The starting design was a nanobody of 122 residues, set against a WYL domain-containing protein from Photobacterium. A computational interface score, rather than any experiment, lies behind each effect on binding described here, and the structures are computed too.

Target sequence: MYQDNFIDAIQHKKKIRLTFIAKENGTETTKICAPIDFGPKRISENQCNRYHLWDFDSDPRHHILSVLPERIVKMEVLTEKFSPEDFVAWPTNWFVKRDWGKYS

Starting nanobody: EVQLQASGGGLVQAGGSLRLSCAASGSISGVGDEAWYRQSPGKERELVAKSADGTTSYADSVKGRFTISNDAAKNTVDLQMNSLKPEDTAVYYCNALVDYDDDDSDTSSPVWGQGTQVTVSS

In silico complex, binder last:
């Protein structure tokens, strides 16, 4: 549903206002994020693709959100942009190709 | 609080081998998308090896000599370094995405380890 717009926002470095059902309490939550990838979660049980986003306002342990498509209520691509160098501090191995320079 | 601790460094003669280990400690459910970097004096930190999803890649300068691997039971990432050269002298750092086990499984964060010194003498 939102995948094409999400991938386009990755390519053009546009922020997203994401509204989703939080797993831990089942309530609607809205966050301003940078879209970073689309694909399975690599660490474990993997299987279903997720939207992966950087949550700028989280505590340090929860910067990357990995949201199943069925938990998304609304995804709004914003005109505000982000800079990958402000937060990408790990070895990337993206499912979605992008031109983020040395952060590709 | 989670920490990644790199260990296994030391002084070794050229042609020798070392095995570095990066261990995660604290309340975590897993470690993924891991890498090793190194930094020599006066140079920028460079990527040496990375592993994600069973796919590995290496810097050209270490291909065929270094091997990255992991042990999911211990939550460690290892770097086997063979045929060491003086040019490999550097502080080696590990980095990984960490899932926290006191949270839902929908979040993670990148974590850097403290470095371990490798010195290769001629």

Residues are numbered sequentially along each chain, not by an antibody scheme. The nanobody made most of its contacts through CDR3, whose residues 106 and 108 formed backbone hydrogen bonds with the target's His63, Ile64 and Ser66. The binder's Leu97 and Pro110 lay against the target's Trp90, while Asp33 and Asp99 formed salt bridges with the target's Arg42 and Lys41, respectively. CDR2 reached the target loop from Pro91 to Asn93. Each variant was compared with its parent, the best design up to that point.

The first variant, S108N, changed a CDR3 serine whose backbone bonded to the target's His63 and Ile64. It was predicted to weaken binding greatly, and no reliable pose emerged. Asparagine can make the same backbone bonds, so the contacts do not explain the loss.

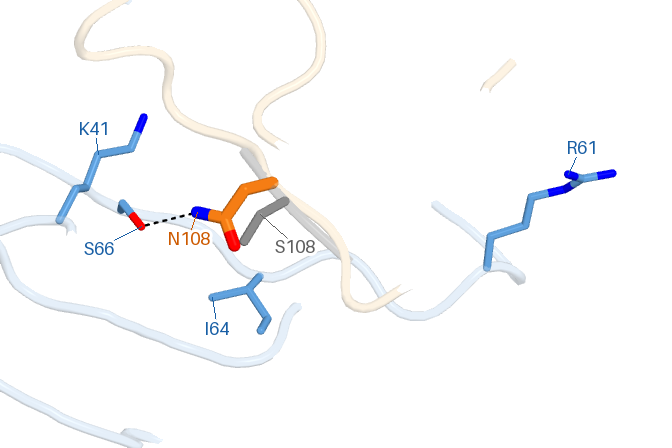
S108N near the target's Arg61, Ile64 and Ser66, with the old side chain gray, the new one orange and target residues blue. Here and below, any dashes link polar atoms that lie close in one sampled model; some don't hold up in repeat predictions, and the text doesn't count them.

Y100L/S109F replaced two CDR3 residues that rested on the target's Arg61, of which Ser109 also hydrogen-bonded to the backbone of the target's Pro60. Predicted binding weakened, and the complex could not be modelled with confidence. Losing an aromatic ring beside arginine or losing the serine hydroxyl could each have been responsible.

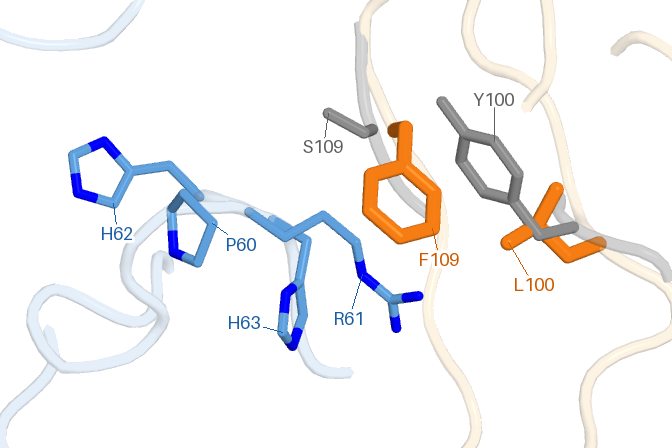
Y100L/S109F beside the target's Pro60, Arg61, His62 and His63.

P110A altered the proline that lay against the target's Trp54 and Trp90. Much weaker binding was predicted, with no dependable pose. Proline stacks well on aromatic rings and restrains the backbone, and alanine probably fell short on one or both counts.

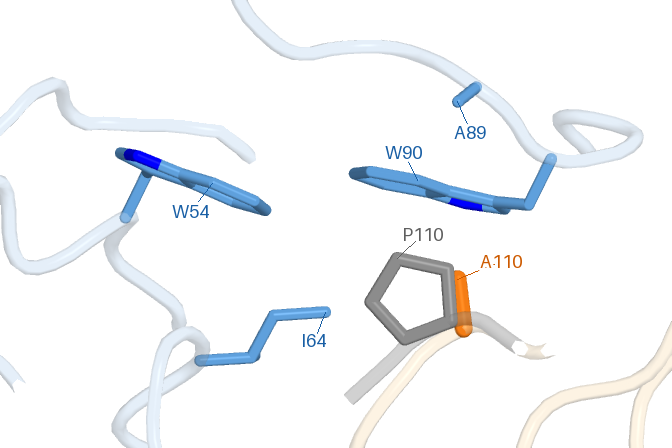
P110A with the target's Trp54, Ile64 and Trp90.

V31I/Y100D/S109T combined a change at Val31 in CDR1, which only grazed the target's Ile43, with changes to the two binder residues on Arg61. This variant was predicted to weaken binding and had no trustworthy pose. Aspartate might have paired with the arginine and threonine retained a hydroxyl, but any such benefit was insufficient, and no single substitution can be blamed.

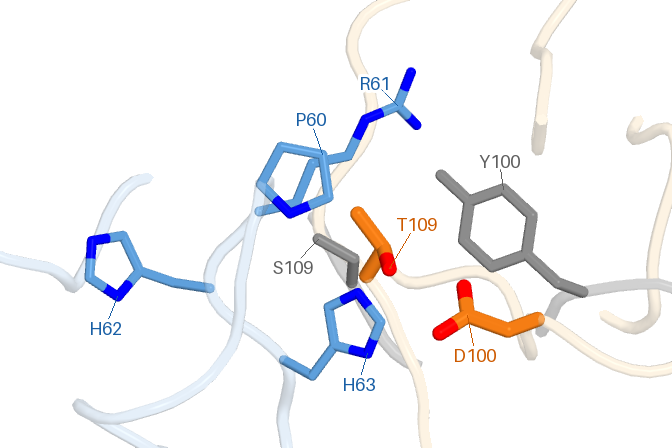
Y100D and S109T alongside target residues Pro60 to His63.

P110E put glutamate in place of the proline on the target's two tryptophans. The prediction was a large loss of binding, without a settled pose. Besides removing the ring, the substitution would have brought a charge into a nonpolar site, where shedding water is costly.

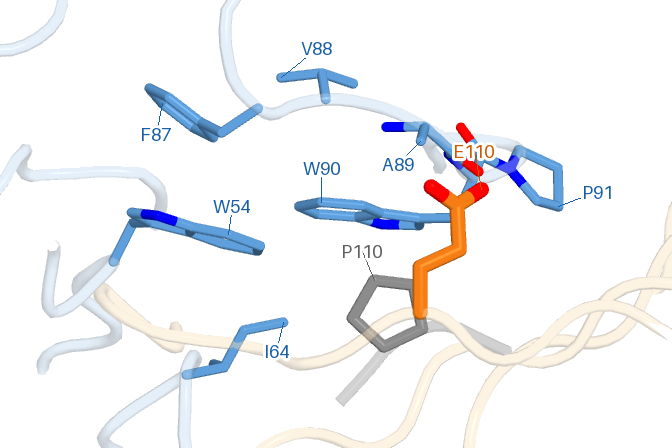
P110E, laid onto the parent's pose, among the target's Trp54, Ile64, Phe87 and Trp90.

D103N/P110L changed the same proline along with the binder's Asp103, which sat near the like charge of the target's Glu24. Binding was predicted to be far weaker, and the pose was uncertain. Neutralizing the aspartate should have eased repulsion, so the proline was the likelier cause. Alongside the alanine and glutamate results, this suggested that the site needed proline's shape or rigidity as well as a nonpolar surface.

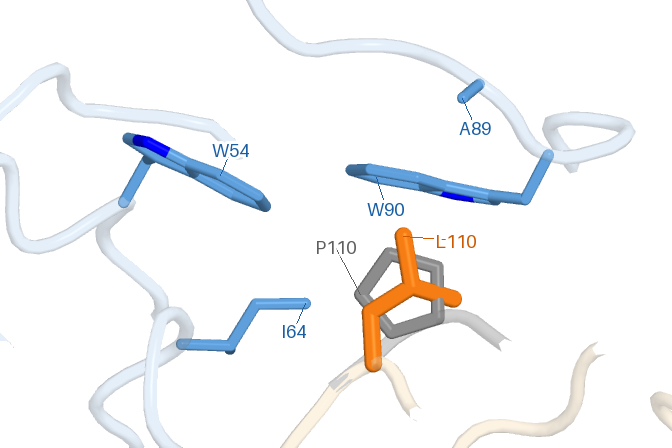
P110L next to the target's Trp54, Ile64 and Trp90.

In L97Q/D103E, the binder's leucine on the target's Trp90 became glutamine, and the aspartate near the target's Glu24 became glutamate. The pair was predicted to weaken binding sharply, leaving no credible pose. A polar amide is probably a poor substitute for leucine against tryptophan, although the longer acid may have contributed.

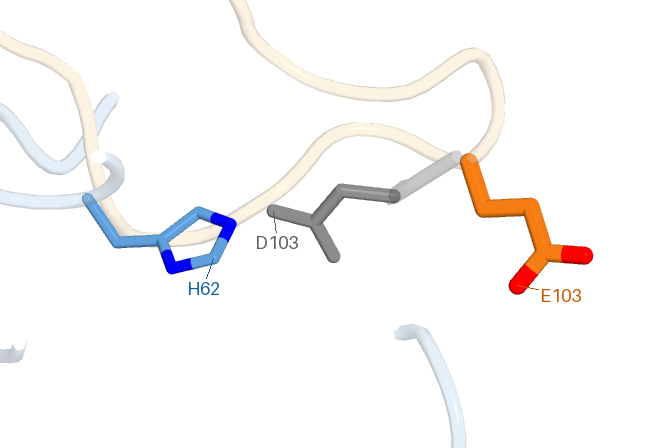
D103E, laid onto the parent's pose, with the target's His62.

T107Q/S108Y replaced Thr107, which touched the target's His62, and the backbone-bonded Ser108. Predicted binding was essentially unchanged, and the starting design remained the parent. Gln107 lay on the target's Leu65, while Tyr108 kept the backbone bond to Ile64, touched Lys41 and Ser66, and hydrogen-bonded to His52. Position 108 could thus hold a large residue in this setting, making bulk alone an unlikely explanation for the asparagine result.

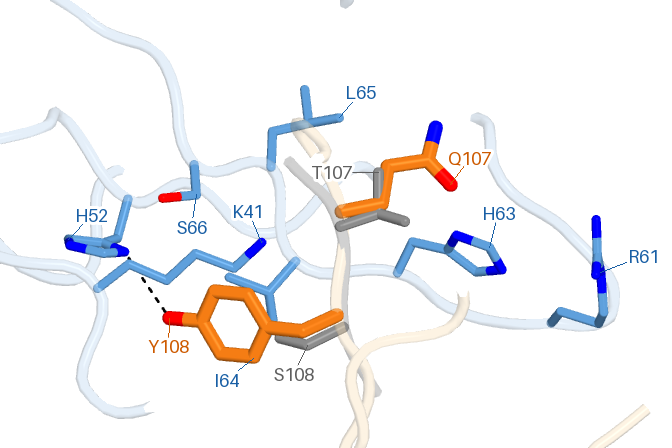
T107Q/S108Y among the target's Lys41, His52, Ile64, Leu65 and Ser66.

G32Y added a side chain at a CDR1 glycine that had only brushed the target's Ile43. It was predicted to strengthen binding and became the parent. The tyrosine packed against Ile43, probably covering hydrophobic surface that glycine had left exposed.

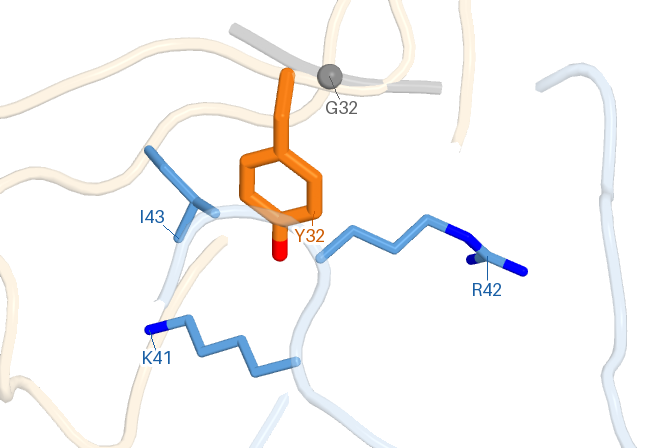
G32Y by the target's Lys41, Arg42 and Ile43.

V31L/D33N/S105V changed the valine at the edge of the target's Ile43, the aspartate paired with its Arg42, and a serine whose backbone bonded to its Lys41. Stronger binding was predicted, and all three substitutions were carried forward. Leu31 remained marginal, Asn33 gave up the salt bridge for light contact with the target's Trp90, Pro91 and Asn93, and Val105 settled on the target's Phe20 and Ala22.

Neighbouring binder residues also changed partners. Tyr32 reached Arg42, Asp53 hydrogen-bonded to Asn93 and Asp101 paired with Lys41, while Asp104 lost its bonds to the target's Lys23. The gain may have come from this wider rearrangement and cannot be assigned to one substitution.

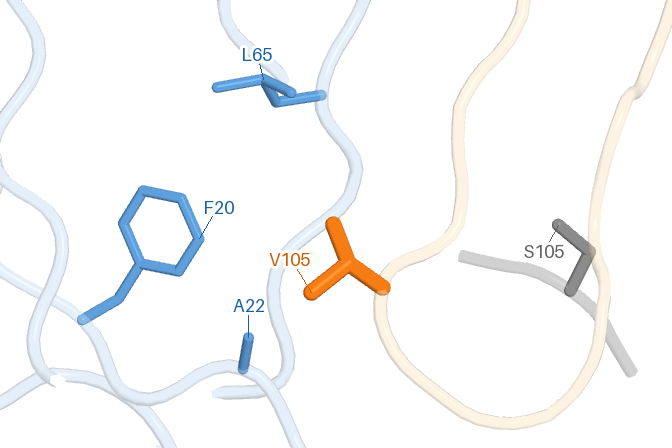
S105V with the target's Phe20, Ala22 and Leu65, the old binder laid onto the new pose.

L97F enlarged the binder's leucine on the target's Trp90, and was predicted to weaken binding. Phenylalanine kept that contact and added one with the target's Ile64, so the contacts alone do not account for the decline. The rigid ring may have fitted the space less comfortably than leucine.

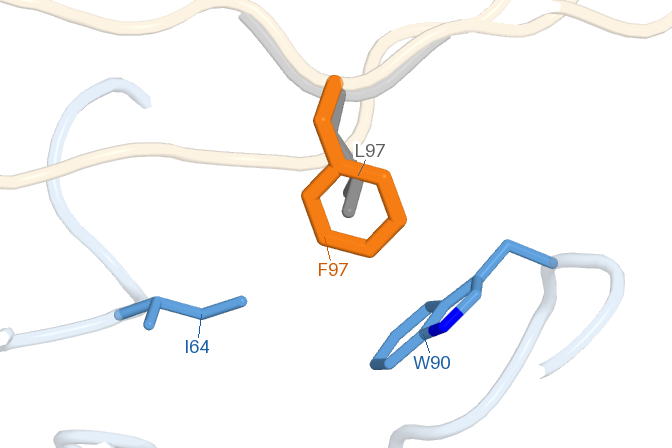
L97F with the target's Ile64 and Trp90.

V105D placed an acid where the binder's valine met the target's Phe20 and Ala22. It made little difference to predicted binding and was not kept. Asp105 had no persistent partner, the binder's Leu47 left the target's Pro91, and Asp104 was no longer close to the target's Glu24. Either the valine's packing was worth little or relief of charge repulsion offset its loss.

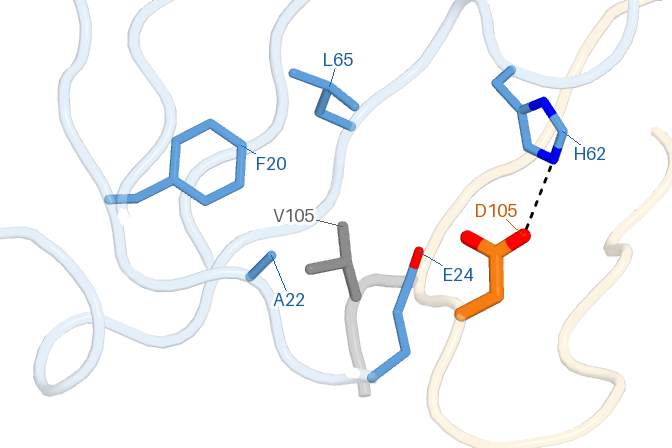
V105D near the target's Phe20, Ala22, Glu24 and Leu65.

Y32A/K50R trimmed the tyrosine on the target's Arg42 and Ile43 and replaced a CDR2 lysine on its Pro91. Together they were predicted to weaken binding. Ala32 touched only Ile43, while Arg50 stayed on Pro91 and bonded to the backbone of the target's Thr92. Elsewhere, several contacts shifted, and the binder's Ala52 left Asn93. Given the earlier gain from G32Y, removing the ring was the likelier cause, though the arginine was not tested alone.

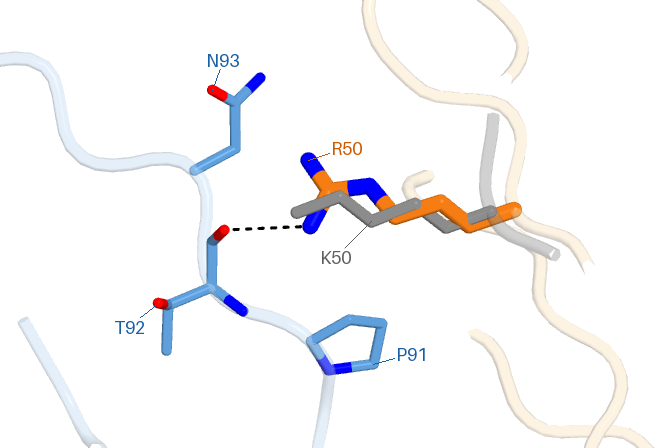
K50R against the target's Pro91, Thr92 and Asn93.

L97I/D104L changed the leucine on the target's Trp90 and an aspartate that touched the target's Lys23 and Glu24, bonding to the backbone of the latter despite their like charges. Predicted binding fell. Ile97 still met Trp90, and Leu104 lay along Ala22, Lys23 and Glu24 without the hydrogen bond, while the binder's Asp103 now approached Glu24. The lost bond, the relocated repulsion or isoleucine's different branching could each have mattered.

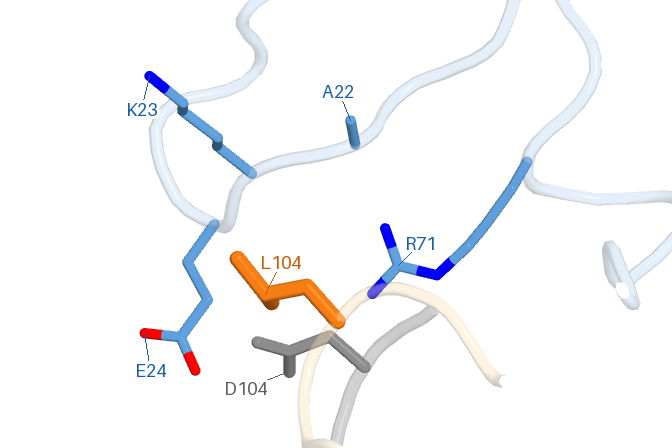
D104L beside the target's Ala22, Lys23, Glu24 and Arg71.

A52V enlarged a CDR2 alanine resting on the target's Asn93. Binding was predicted to stay about the same, so the parent was retained. Valine added contact with the target's Arg42, but the binder's Asp53 lost its hydrogen bond to Asn93, and the two effects may have cancelled.

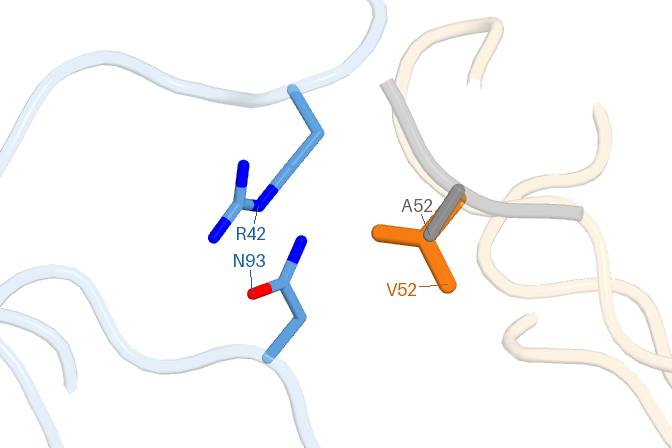
A52V with the target's Arg42 and Asn93.

A52L put leucine in place of that same alanine on Asn93. This substitution was predicted to strengthen binding, giving a new parent. Leu52 spanned the target's Pro91 and Asn93, and the binder's Asn33 and Asp104 gained hydrogen bonds to the backbone of Pro91 and Lys23, respectively. The Asp53 bond was again lost, as was packing on Pro91 by the binder's Tyr37 and Leu47. Leucine's extra length probably let it reach the proline ring, which valine had not touched.

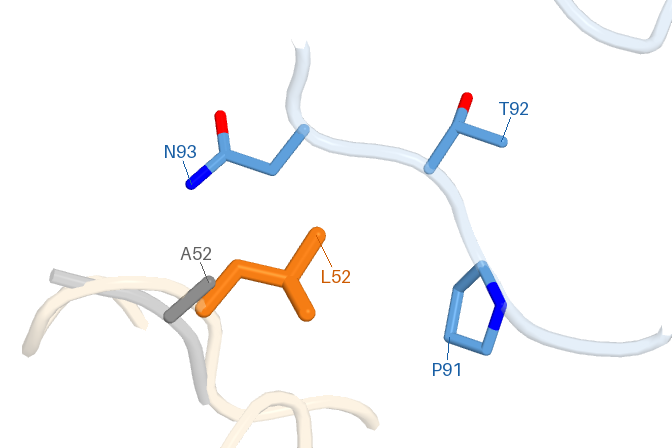
A52L along the target's Pro91, Thr92 and Asn93.

D99E/T107I lengthened the acid that paired with the target's Lys41 and touched its Ile43, and replaced a threonine by then only skimming its Ile64 and Leu65. The prediction was for stronger binding, and both were adopted. Glu99 preserved the aspartate's contacts and Ile107 packed on the target's His63, although the binder's Asp104 lost its backbone bond to Lys23. A better reach for the salt bridge and added nonpolar packing were both plausible reasons, and this variant could not separate them.

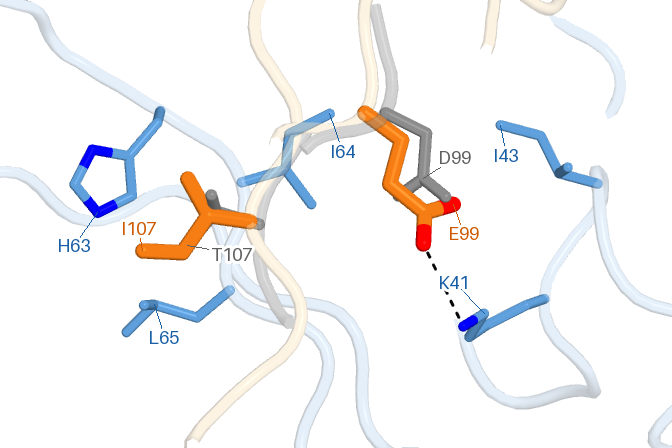
D99E/T107I with the target's Lys41, Ile43, His63, Ile64 and Leu65.

N33W replaced the CDR1 asparagine that hydrogen-bonded to the backbone of the target's Pro91. It was predicted to weaken binding substantially. Tryptophan packed on the target's Trp90 and Pro91, but the hydrogen bond disappeared, the binder's Leu52 left Pro91, and Leu97 left Trp90. Asp103 also came near the target's Glu24 again. The large ring apparently displaced neighbours that had fitted this surface better.

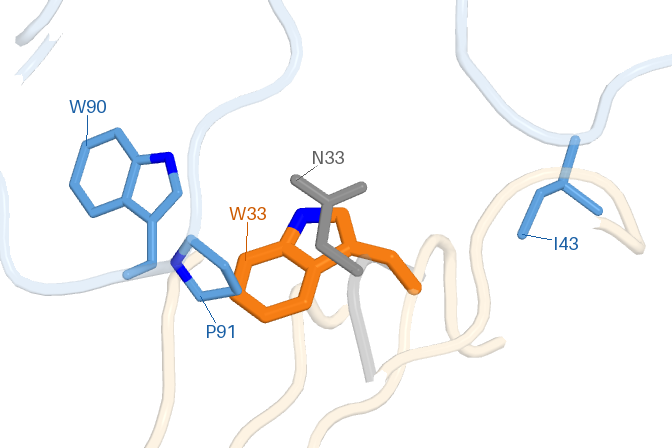
N33W near the target's Ile43, Trp90 and Pro91.

The best design overall carried V31L/G32Y/D33N/A52L/D99E/S105V/T107I. It was predicted to bind far more strongly than the starting nanobody, with a confidently modelled interface.

Final nanobody: EVQLQASGGGLVQAGGSLRLSCAASGSISGLYNEAWYRQSPGKERELVAKSLDGTTSYADSVKGRFTISNDAAKNTVDLQMNSLKPEDTAVYYCNALVEYDDDDVDISSPVWGQGTQVTVSS

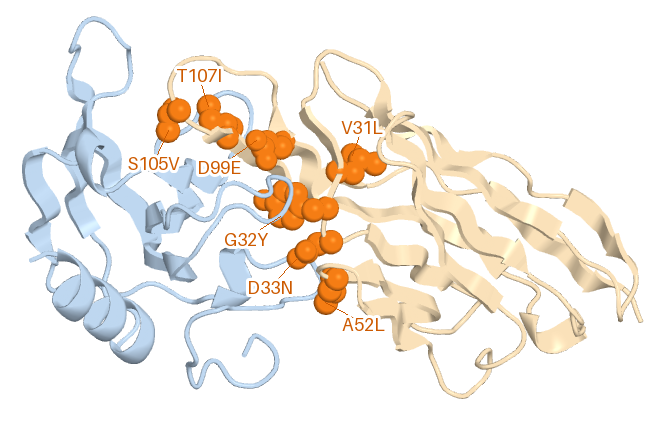
The whole final complex, with the target pale blue, the binder pale orange and side chains that differ from the start as orange spheres.

Taken together, the predictions favored a close nonpolar fit around the target's Trp54, Trp90 and Pro91. On the binder, this meant proline at 110, leucine at 97 and a leucine at 52 long enough to reach Pro91, with a compact polar residue at 33 bonding to the target backbone. They also favored tyrosine at 32 over the target's Arg42 and Ile43. The best model held CDR3 through backbone bonds from 106 and 108 to the target's Ser66 and Ile64, with acids at 53, 99 and 106 meeting the target's Arg42, Lys41 and Arg50. Glutamate at 99 and isoleucine at 107 were supported only as a pair, while position 105 accepted valine or aspartate about equally.

The predictions argued against replacing Pro110, and against tryptophan at 33, phenylalanine at 97 or asparagine at 108. Changing Tyr100 and Ser109 together was also unfavorable in both forms tried. Extra bulk was favored where it covered open target surface, and disfavored where it appeared to crowd the binder residues already seated on Trp90 and Pro91.